# A minibinder on the strands of S-ribosylhomocysteine lyase

The starting design is a 63-residue minibinder that lays its second and third helices across a patch of β-strands on its target, S-ribosylhomocysteine lyase from Clostridia. All structures and binding outcomes here are computed, not measured.

Target sequence: MELQKIHSFTIDHSVHGPEFYLSGEKNGIFTYDLRFKWPNKGDYLDVAAMHTIEHLFATVIRNSPIKEQVVYFGPMGCCTGFYLLLQGITKDQAKEATVKAFEDCLKIDEVPGAGENECGNYKLHNLPLAKKEIEAYLEVLKSK

Starting binder: YREFIEQYLPDADEEYIDAAEDFLTRVMAQAEEAGFSPERQERIKQAVVENSREKYEAWRARQ

Predicted complex (target, then binder):
């Protein structure tokens, strides 16, 4: 599978399962892997759920106390998690803000921007499944 | 961004360059939408491509 090579390029520490992982740092920009699923284990995020999580978290984190530190948030091509690029905060601060942001995502009853991001295809989102995945990931983050 | 990525990754195959270009494009679109200064956007661009180069080199060394 040609995509497997791309996965290898993005994660040198892919032996780790679901976690909040600092995978890169350049010029004060920190890349965090928000790993929801084990890579290359055949268990992937549903695409609609992944898109929903992306919209929920992006809305919450960019309106959070750390909004000025958020460079980028988006899904991994391998569908096992997300990248969060931050500046100017510590890993502990980033994790704390990430936990809070996901907790706030669970309070949202409508997907932000779903109509604007769709070519008329609202089945690209799945709020119930997105929240289930968020709850599972929060358990991981809180267990350390 | 393709020309810039190719300067940093001259030995990378087309598939990796395509993936790096797509990722950088997505990052820079969000940086622009967030209203970051041109100077900050330039630093972000550099950081993303340098990180991609390090990951590619680590992968290649593992082959």
């Amino acid at each position: 599978m040609e995509l497997q090579k791309i996965h290898s390029f993005t994660i040198d520490h892919s032996v780790h399962g679901p976690e909040f992982y600092l995978s890169g740092e350049k010029n004060g920009i920190f890349t965090y892997d928000l790993r929801f699923k084990w890579p290359n284990k055949g268990d992937y995020l549903d695409v609609a759920a992944m898109h929903t999580i992306e919209h929920l978290f992006a809305t919450v984190i960019r309106n959070s106390p750390i909004k000025e530190q958020v460079v980028y948030f988006g899904p991994m091509g391998c569908c096992t998690g997300f990248y969060l690029l931050l500046q100017g905060i510590t890993k502990d601060q980033a994790k704390e803000a990430t936990v809070k942001a996901f907790e706030d995502c669970l309070k949202i009853d409508e997907v932000p921007g779903a109509g604007e991001n769709e070519c008329g295809n609202y089945k690209l989102h799945n709020l119930p499944l997105a929240k289930k995945e968020i709850e599972a990931y929060l358990e991981v983050l809180k267990s350390k | 961004y393709r020309e810039f990525i190719e300067q940093y990754l001259p030995d990378a195959d087309e598939e990796y360059i395509d993936a790096a270009e797509d990722f950088l494009t997505r990052v820079m679109a969000q940086a622009e939408e967030a209203g970051f200064s041109p100077e900050r956007q330039e630093r972000i661009k550099q950081a993303v491509v340098e990180n991609s180069r390090e990951k590619y080199e680590a992968w290649r060394a593992r082959q």

On binder helix 2, Phe23, Arg26, Val27 and Gln30 gather around target Tyr72. On helix 3, Arg40 hydrogen-bonds to the target, Ile44 meets a hydrophobic patch, and Glu54 pairs with target Lys26. Each trial mutates the best binder so far, called the reference, and is judged against it.

## The Tyr72 patch and its surroundings

Trial 1 is Y16K+F23H+F36I. Binder Tyr16 rests on target Phe9, Phe23 lies against target Tyr72 and Leu85, and Phe36 grazes the target around Val71. Against the reference, the variant is predicted to bind far more weakly. The complex cannot be placed reliably. Making two aromatic contacts more polar probably costs hydrophobic packing, though no mutation is tested alone.

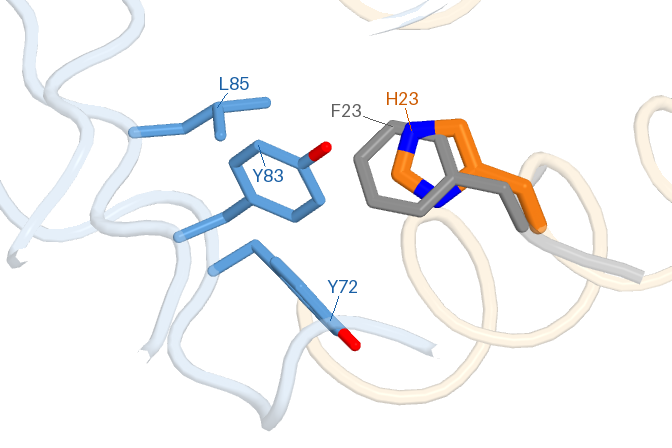
F23H overlaid on the reference pose, with the old side chain gray, the new one orange, and target Tyr72, Tyr83 and Leu85 blue. In every panel, a dashed line is a polar contact in that particular model; the description keeps to bonds found in a majority of the models.

Trial 2 is E15Q+R26E+K55N. Binder Glu15 brushes target Ile6, Arg26 leans on target Tyr72, and Lys55 on target Phe9. Following these mutations, the modelled complex shows severely impaired binding, with no dependable pose. Arginine and lysine can lay long carbon chains against aromatic rings, which the shorter replacements may fail to reach.

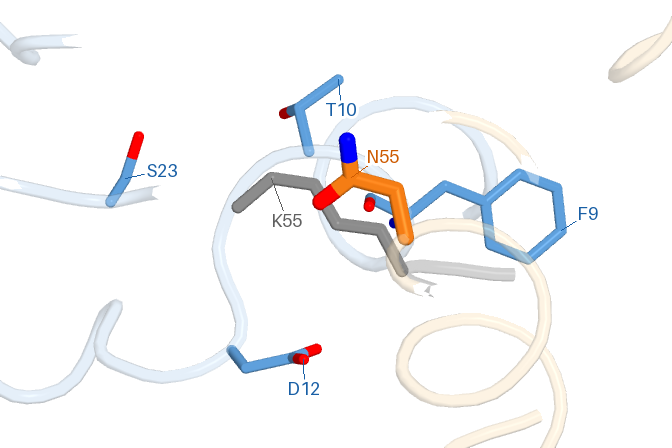
K55N on the reference pose, near target Phe9, Thr10, Asp12 and Ser23.

Trial 3 is V27K+R40Q+K55E. Binder Val27 touches target Tyr72, Arg40 hydrogen-bonds to the target's Glu68 backbone and Gln87, and Lys55 meets target Phe9. For predicted binding, the set is highly detrimental. No trustworthy arrangement emerges. A charge in the hydrophobic patch, a shortened hydrogen-bond donor and a charge reversal could each contribute.

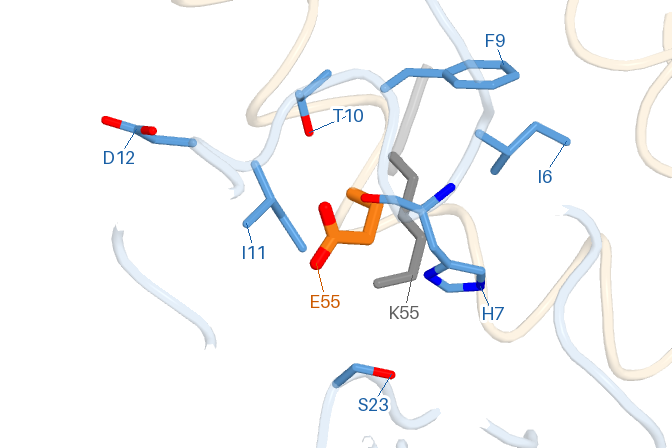
K55E with target residues including Phe9, Asp12 and Ser23.

## Helix 3 and the target strands

Trial 4 is R40S+R43Q+A47G. Binder Arg40 makes the hydrogen bonds just described, Arg43 skims target Asn27 and Ile29, and Ala47 sits on target Lys26 and Ile29. My read of the prediction is probably a large loss in affinity. The binder's position becomes uncertain. Serine is likely too short to replace arginine's bonds, but its effect cannot be separated from the others.

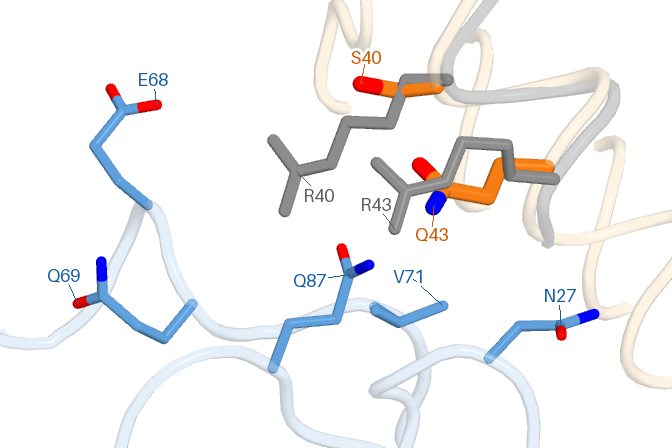
R40S and R43Q on the reference pose, near target Asn27, Glu68 and Gln87.

Trial 5 is N51Y+A58L. Binder Asn51 only brushes target Gly24, Glu25, Lys26 and Thr31, while Ala58 has no lasting contact. With these mutations, recognition of the target is expected to improve, and the variant becomes the reference.

Tyr51 hydrogen-bonds to target Ser23 and covers target Ser23, Gly24 and Thr31. Glycine leaves a strand's surface open, so a flat ring with a polar tip plausibly suits this spot. Leu58 makes no steady contact, leaving Tyr51 the likelier, though unproven, cause. Elsewhere, binder Phe36 gains packing on target Val71, and Lys55 leaves target Phe9.

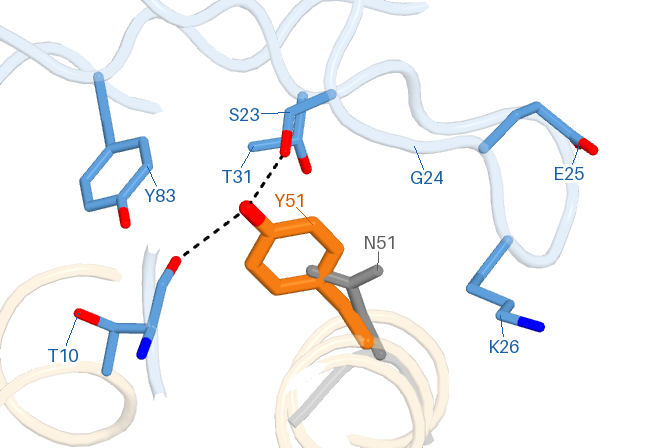
N51Y with target residues including Ser23, Gly24 and Thr31.

Trial 6 is A19S+A31L+K55R. In the new reference, binder Ala19 touches target Phe9, Ala31 grazes target Val71, and Lys55 packs against and hydrogen-bonds to target Ser23. Compared with that design, predicted binding is much weaker, and no clear pose is found. Leucine may crowd the interface, or arginine may not reproduce lysine's bonding geometry.

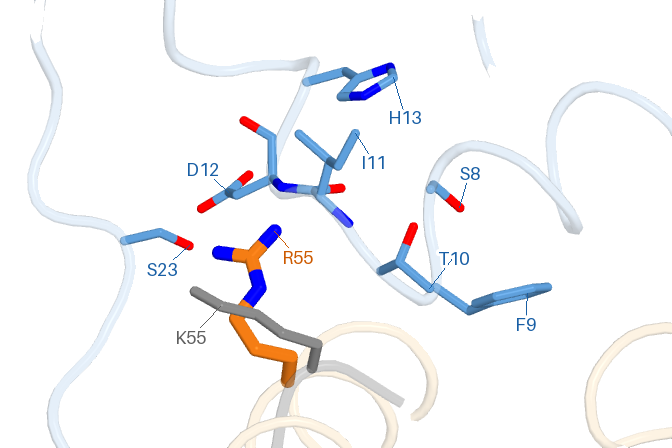
K55R on the reference pose, near target Phe9, Asp12 and Ser23.

Trial 7 is Q46N+E50G+R62N. Binder Gln46 skims target Asn27, Glu50 lies along target Lys26, and binder Arg62 forms a salt bridge with target Asp12. After these changes, the complex shows greatly impaired binding in the prediction. Its geometry is unresolved. Possible causes are the lost charge pair and a glycine that removes packing at position 50.

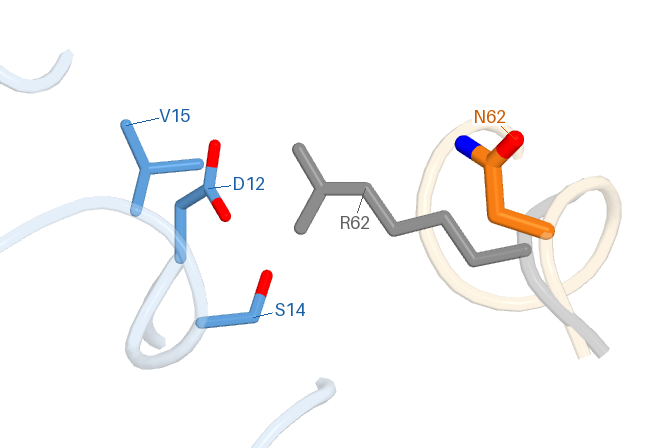
Binder R62N on the reference pose, beside target Asp12, Ser14 and Val15.

Trial 8 is A19S+A47V+E54D. Binder Ala19 meets target Phe9, Ala47 nestles against target Lys26, Asn27 and Ile29, and Glu54 both packs and pairs with that lysine. For computed binding, the combination is detrimental.

Ser19 now touches target Ile6, Val47 keeps alanine's partners, and Asp54 retains the salt bridge without the packing. Binder Val27, Phe36 and Ile44 lose contact with target Leu85, Val71 and Ile29, respectively, and binder Arg53 approaches the like-charged target Lys26. One reading is that the branched valine props the surfaces apart.

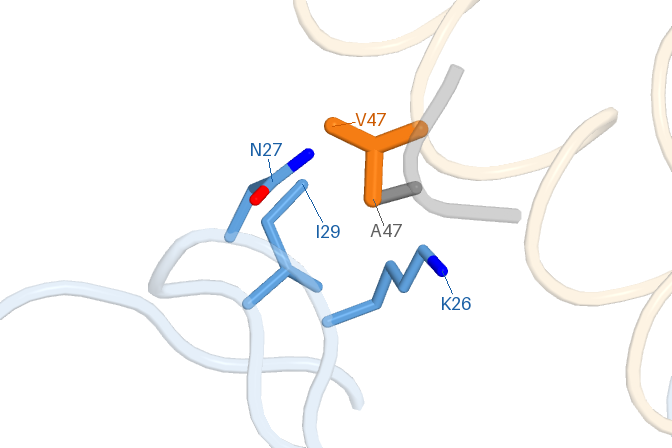
A47V beside target Lys26, Asn27 and Ile29.

## Helix 2 against Tyr72

Trial 9 is Q30R+Q46G+Q63R. Binder Gln30 rests on target Tyr72 and hydrogen-bonds to the target's Arg62 and Phe73 backbone. Gln46 brushes target Asn27, and Gln63 has no regular partner. I read the modelled result as probably a steep drop in affinity. There is no reliable pose to inspect, but an arginine at position 30 would likely repel target Arg62 and could not accept its hydrogen bond.

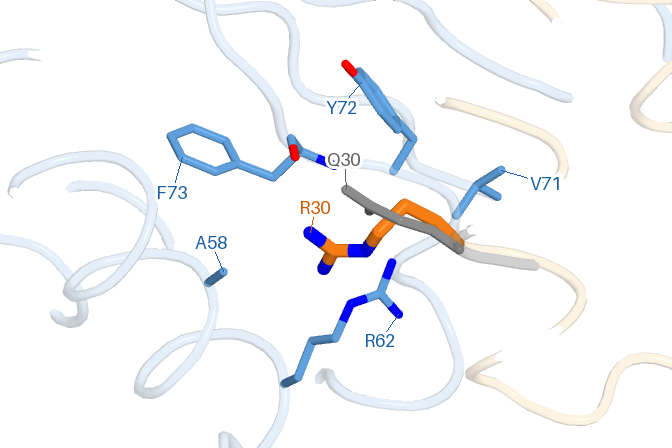
Q30R on the reference pose, near target Arg62, Tyr72 and Phe73.

Trial 10 is Y16E+F23L+R40L. Binder Tyr16 touches target Phe9, Phe23 fits among target Tyr72, Tyr83 and Leu85, and Arg40 bonds to target Glu68 and Gln87. Should these mutations be made, recognition is predicted to deteriorate sharply. The binder finds no convincing placement, perhaps because two aromatic rings and a polar anchor disappear together.

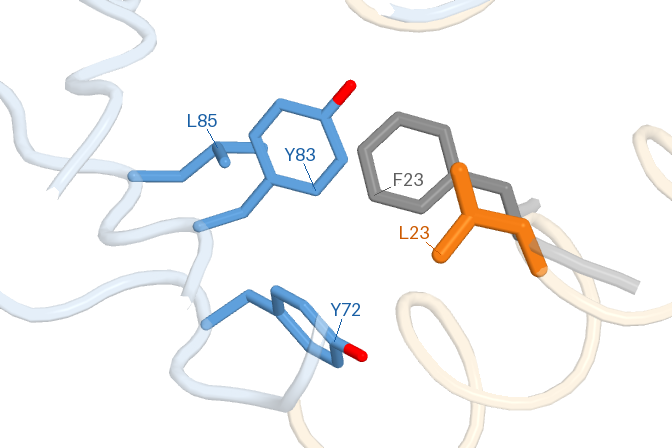
F23L on the reference pose, among target Tyr72, Tyr83 and Leu85.

Trial 11 is V27R+R43N+E50L. Binder Val27 contacts target Tyr72 and Leu85, Arg43 hydrogen-bonds to the target's Asn27 backbone, and Glu50 lies on target Lys26. Versus the reference, the variant is computed to bind far more weakly, with no settled pose. Both trials that put a long, positive side chain at position 27 fare badly, suggesting a need for something compact and nonpolar, although both carry other mutations.

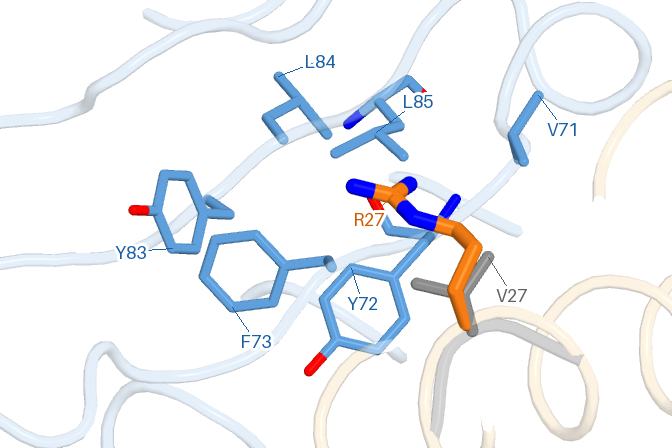
V27R on the reference pose, near target Tyr72, Tyr83 and Leu85.

## Helix 3 around target Lys26 and Ile29

Trial 12 is A47G+R53Q+E54D. Binder Ala47 sits against target Lys26, Asn27 and Ile29, Arg53 has no steady contact, and Glu54 pairs with target Lys26. Following these mutations, the modelled complex shows improved binding, and all three are carried forward.

Gly47 only grazes alanine's partners, Gln53 stays free, and Asp54 keeps both packing and salt bridge. Binder Gln46 gains contact with target Asn27, while Phe36 loses target Val71. Less bulk at 47 may let the helix settle, and removing Arg53 may ease repulsion near the target lysine. A47G and E54D also appear in trials 4 and 8, respectively, so a losing set does not condemn each member.

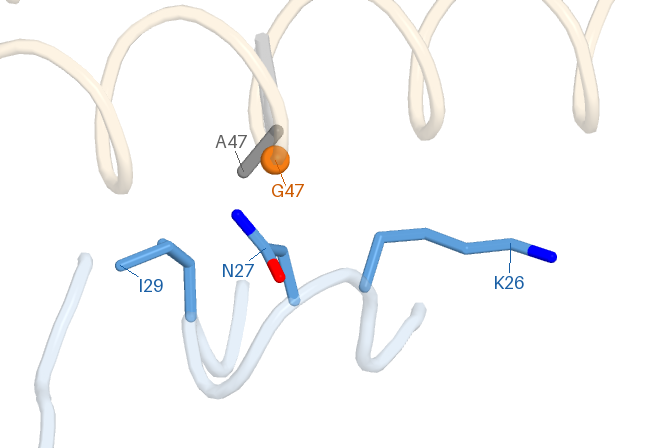
A47G beside target Lys26, Asn27 and Ile29.

Trial 13 is I44A+K55P. Binder Ile44 packs against target Ile29 and Val71, and Lys55 hydrogen-bonds to the target's Ser23 backbone. For predicted binding, the pair is strongly detrimental. No credible complex results. Alanine probably leaves a hydrophobic gap, while proline cannot donate the hydrogen bond and may distort helix 3.

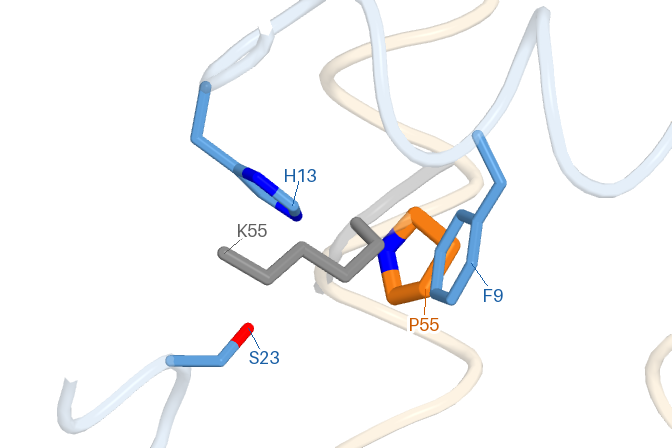
K55P on the reference pose, near target Phe9, His13 and Ser23.

## The start of helix 2 and the target's N-terminal segment

Trial 14 is E6L+A19G+A20T. None of these binder residues touches the target steadily in the current reference. My read of the computation is probably a gain in affinity, and this variant becomes the reference. The new residues make no steady contacts either, while binder Gln46 and Tyr51 lose packing on target Asn27 and Phe9, respectively. The contacts do not explain the gain.

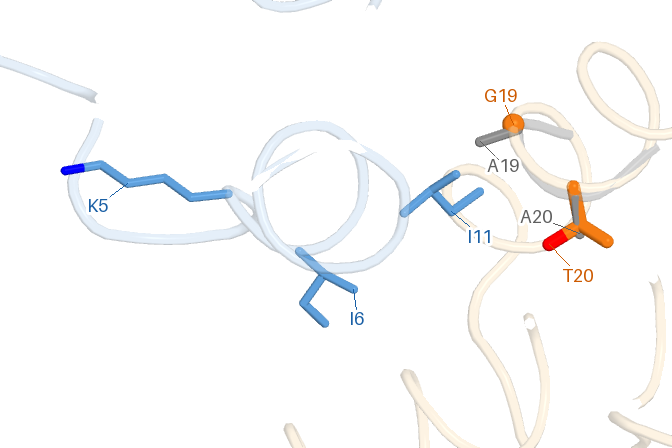
A19G and A20T with target Lys5, Ile6 and Ile11.

Trial 15 is G19A+E32R, at two binder positions without regular target partners. With these mutations, recognition is expected to continue about unaltered, so the reference stays. The restored Ala19 touches target Phe9, and Arg32 finds no partner. An added contact need not bring a predicted benefit.

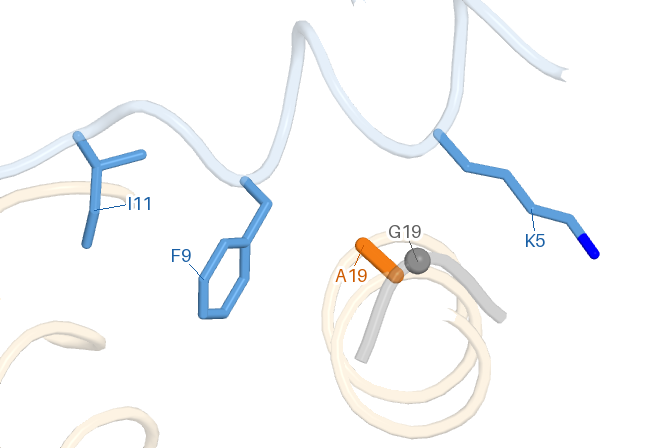
G19A with target Lys5, Phe9 and Ile11.

Trial 16 is D13E+G19A+S52A. Binder Asp13 and Gly19 have no lasting target contact, and Ser52 just reaches target Ile11. Relative to the reference, predicted binding is weaker. None of the replacements engages the target steadily, so the contacts say little. Since G19A is tolerated in trial 15, the loop change at 13 or the lost hydroxyl at 52 seems more suspect.

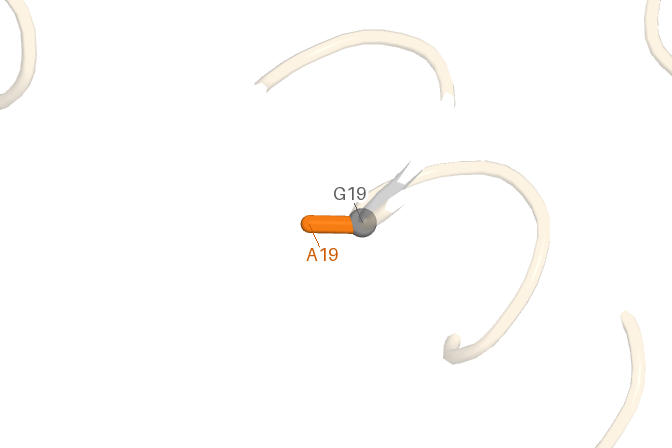
G19A with the earlier binder laid onto the new pose, and no target residue near enough to draw.

Trial 17 is I17E+F23L. Binder Ile17 has no steady target contact, whereas Phe23 sits among target Ile11, Tyr72, Tyr83 and Leu85. Following the pair, the complex shows severely impaired binding in the model, and its pose is uncertain. As in trial 10, leucine may fill the aromatic site poorly, though a charge at 17 could also disturb the binder's own fold.

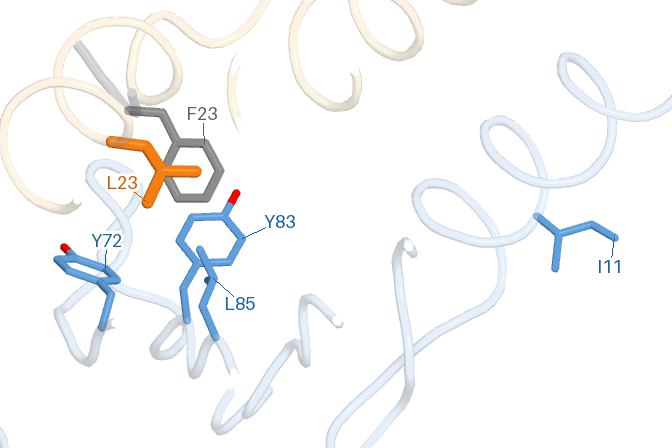
F23L among target Ile11, Tyr72, Tyr83 and Leu85.

## The whole interface

The best design comes from trial 14 and is predicted to bind far better than the start, with a confidently modelled interface. It carries E6L+A19G+A20T+A47G+N51Y+R53Q+E54D+A58L.

Final binder: YREFILQYLPDADEEYIDGTEDFLTRVMAQAEEAGFSPERQERIKQGVVEYSQDKYELWRARQ

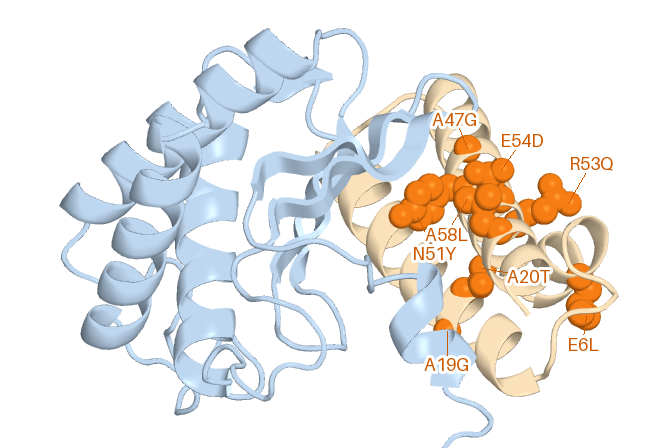
The final complex, with the target pale blue, the binder pale orange, and side chains that differ from the start as orange spheres.

Because mutations always come in groups here, preferences at single positions are inferences. On binder helix 2, the predictions favor an aromatic Phe23 and a compact, nonpolar Val27 against target Tyr72 and Leu85. Around them, they favor keeping Tyr16 on target Ile11, the long Arg26 on target Tyr72, and a neutral Gln30 bonding to target Arg62 and Phe73.

On helix 3, they favor a long donor, Arg40, for target Glu68 and Gln87, a hydrophobic Ile44 for target Ile29 and Val71, and a tyrosine at 51 over target Ser23, Gly24 and Thr31. A small residue suits position 47, and acidic ones at 50 and 54 suit target Lys26. Binder Arg43 and Lys55 add hydrogen bonds to target Asn27 and Ser23, respectively.

The predictions disfavor designs that put positive charge at binder position 27 or 30, replace Phe23 with histidine or leucine, shorten Arg40 or Ile44, add bulk at 47, or replace Lys55.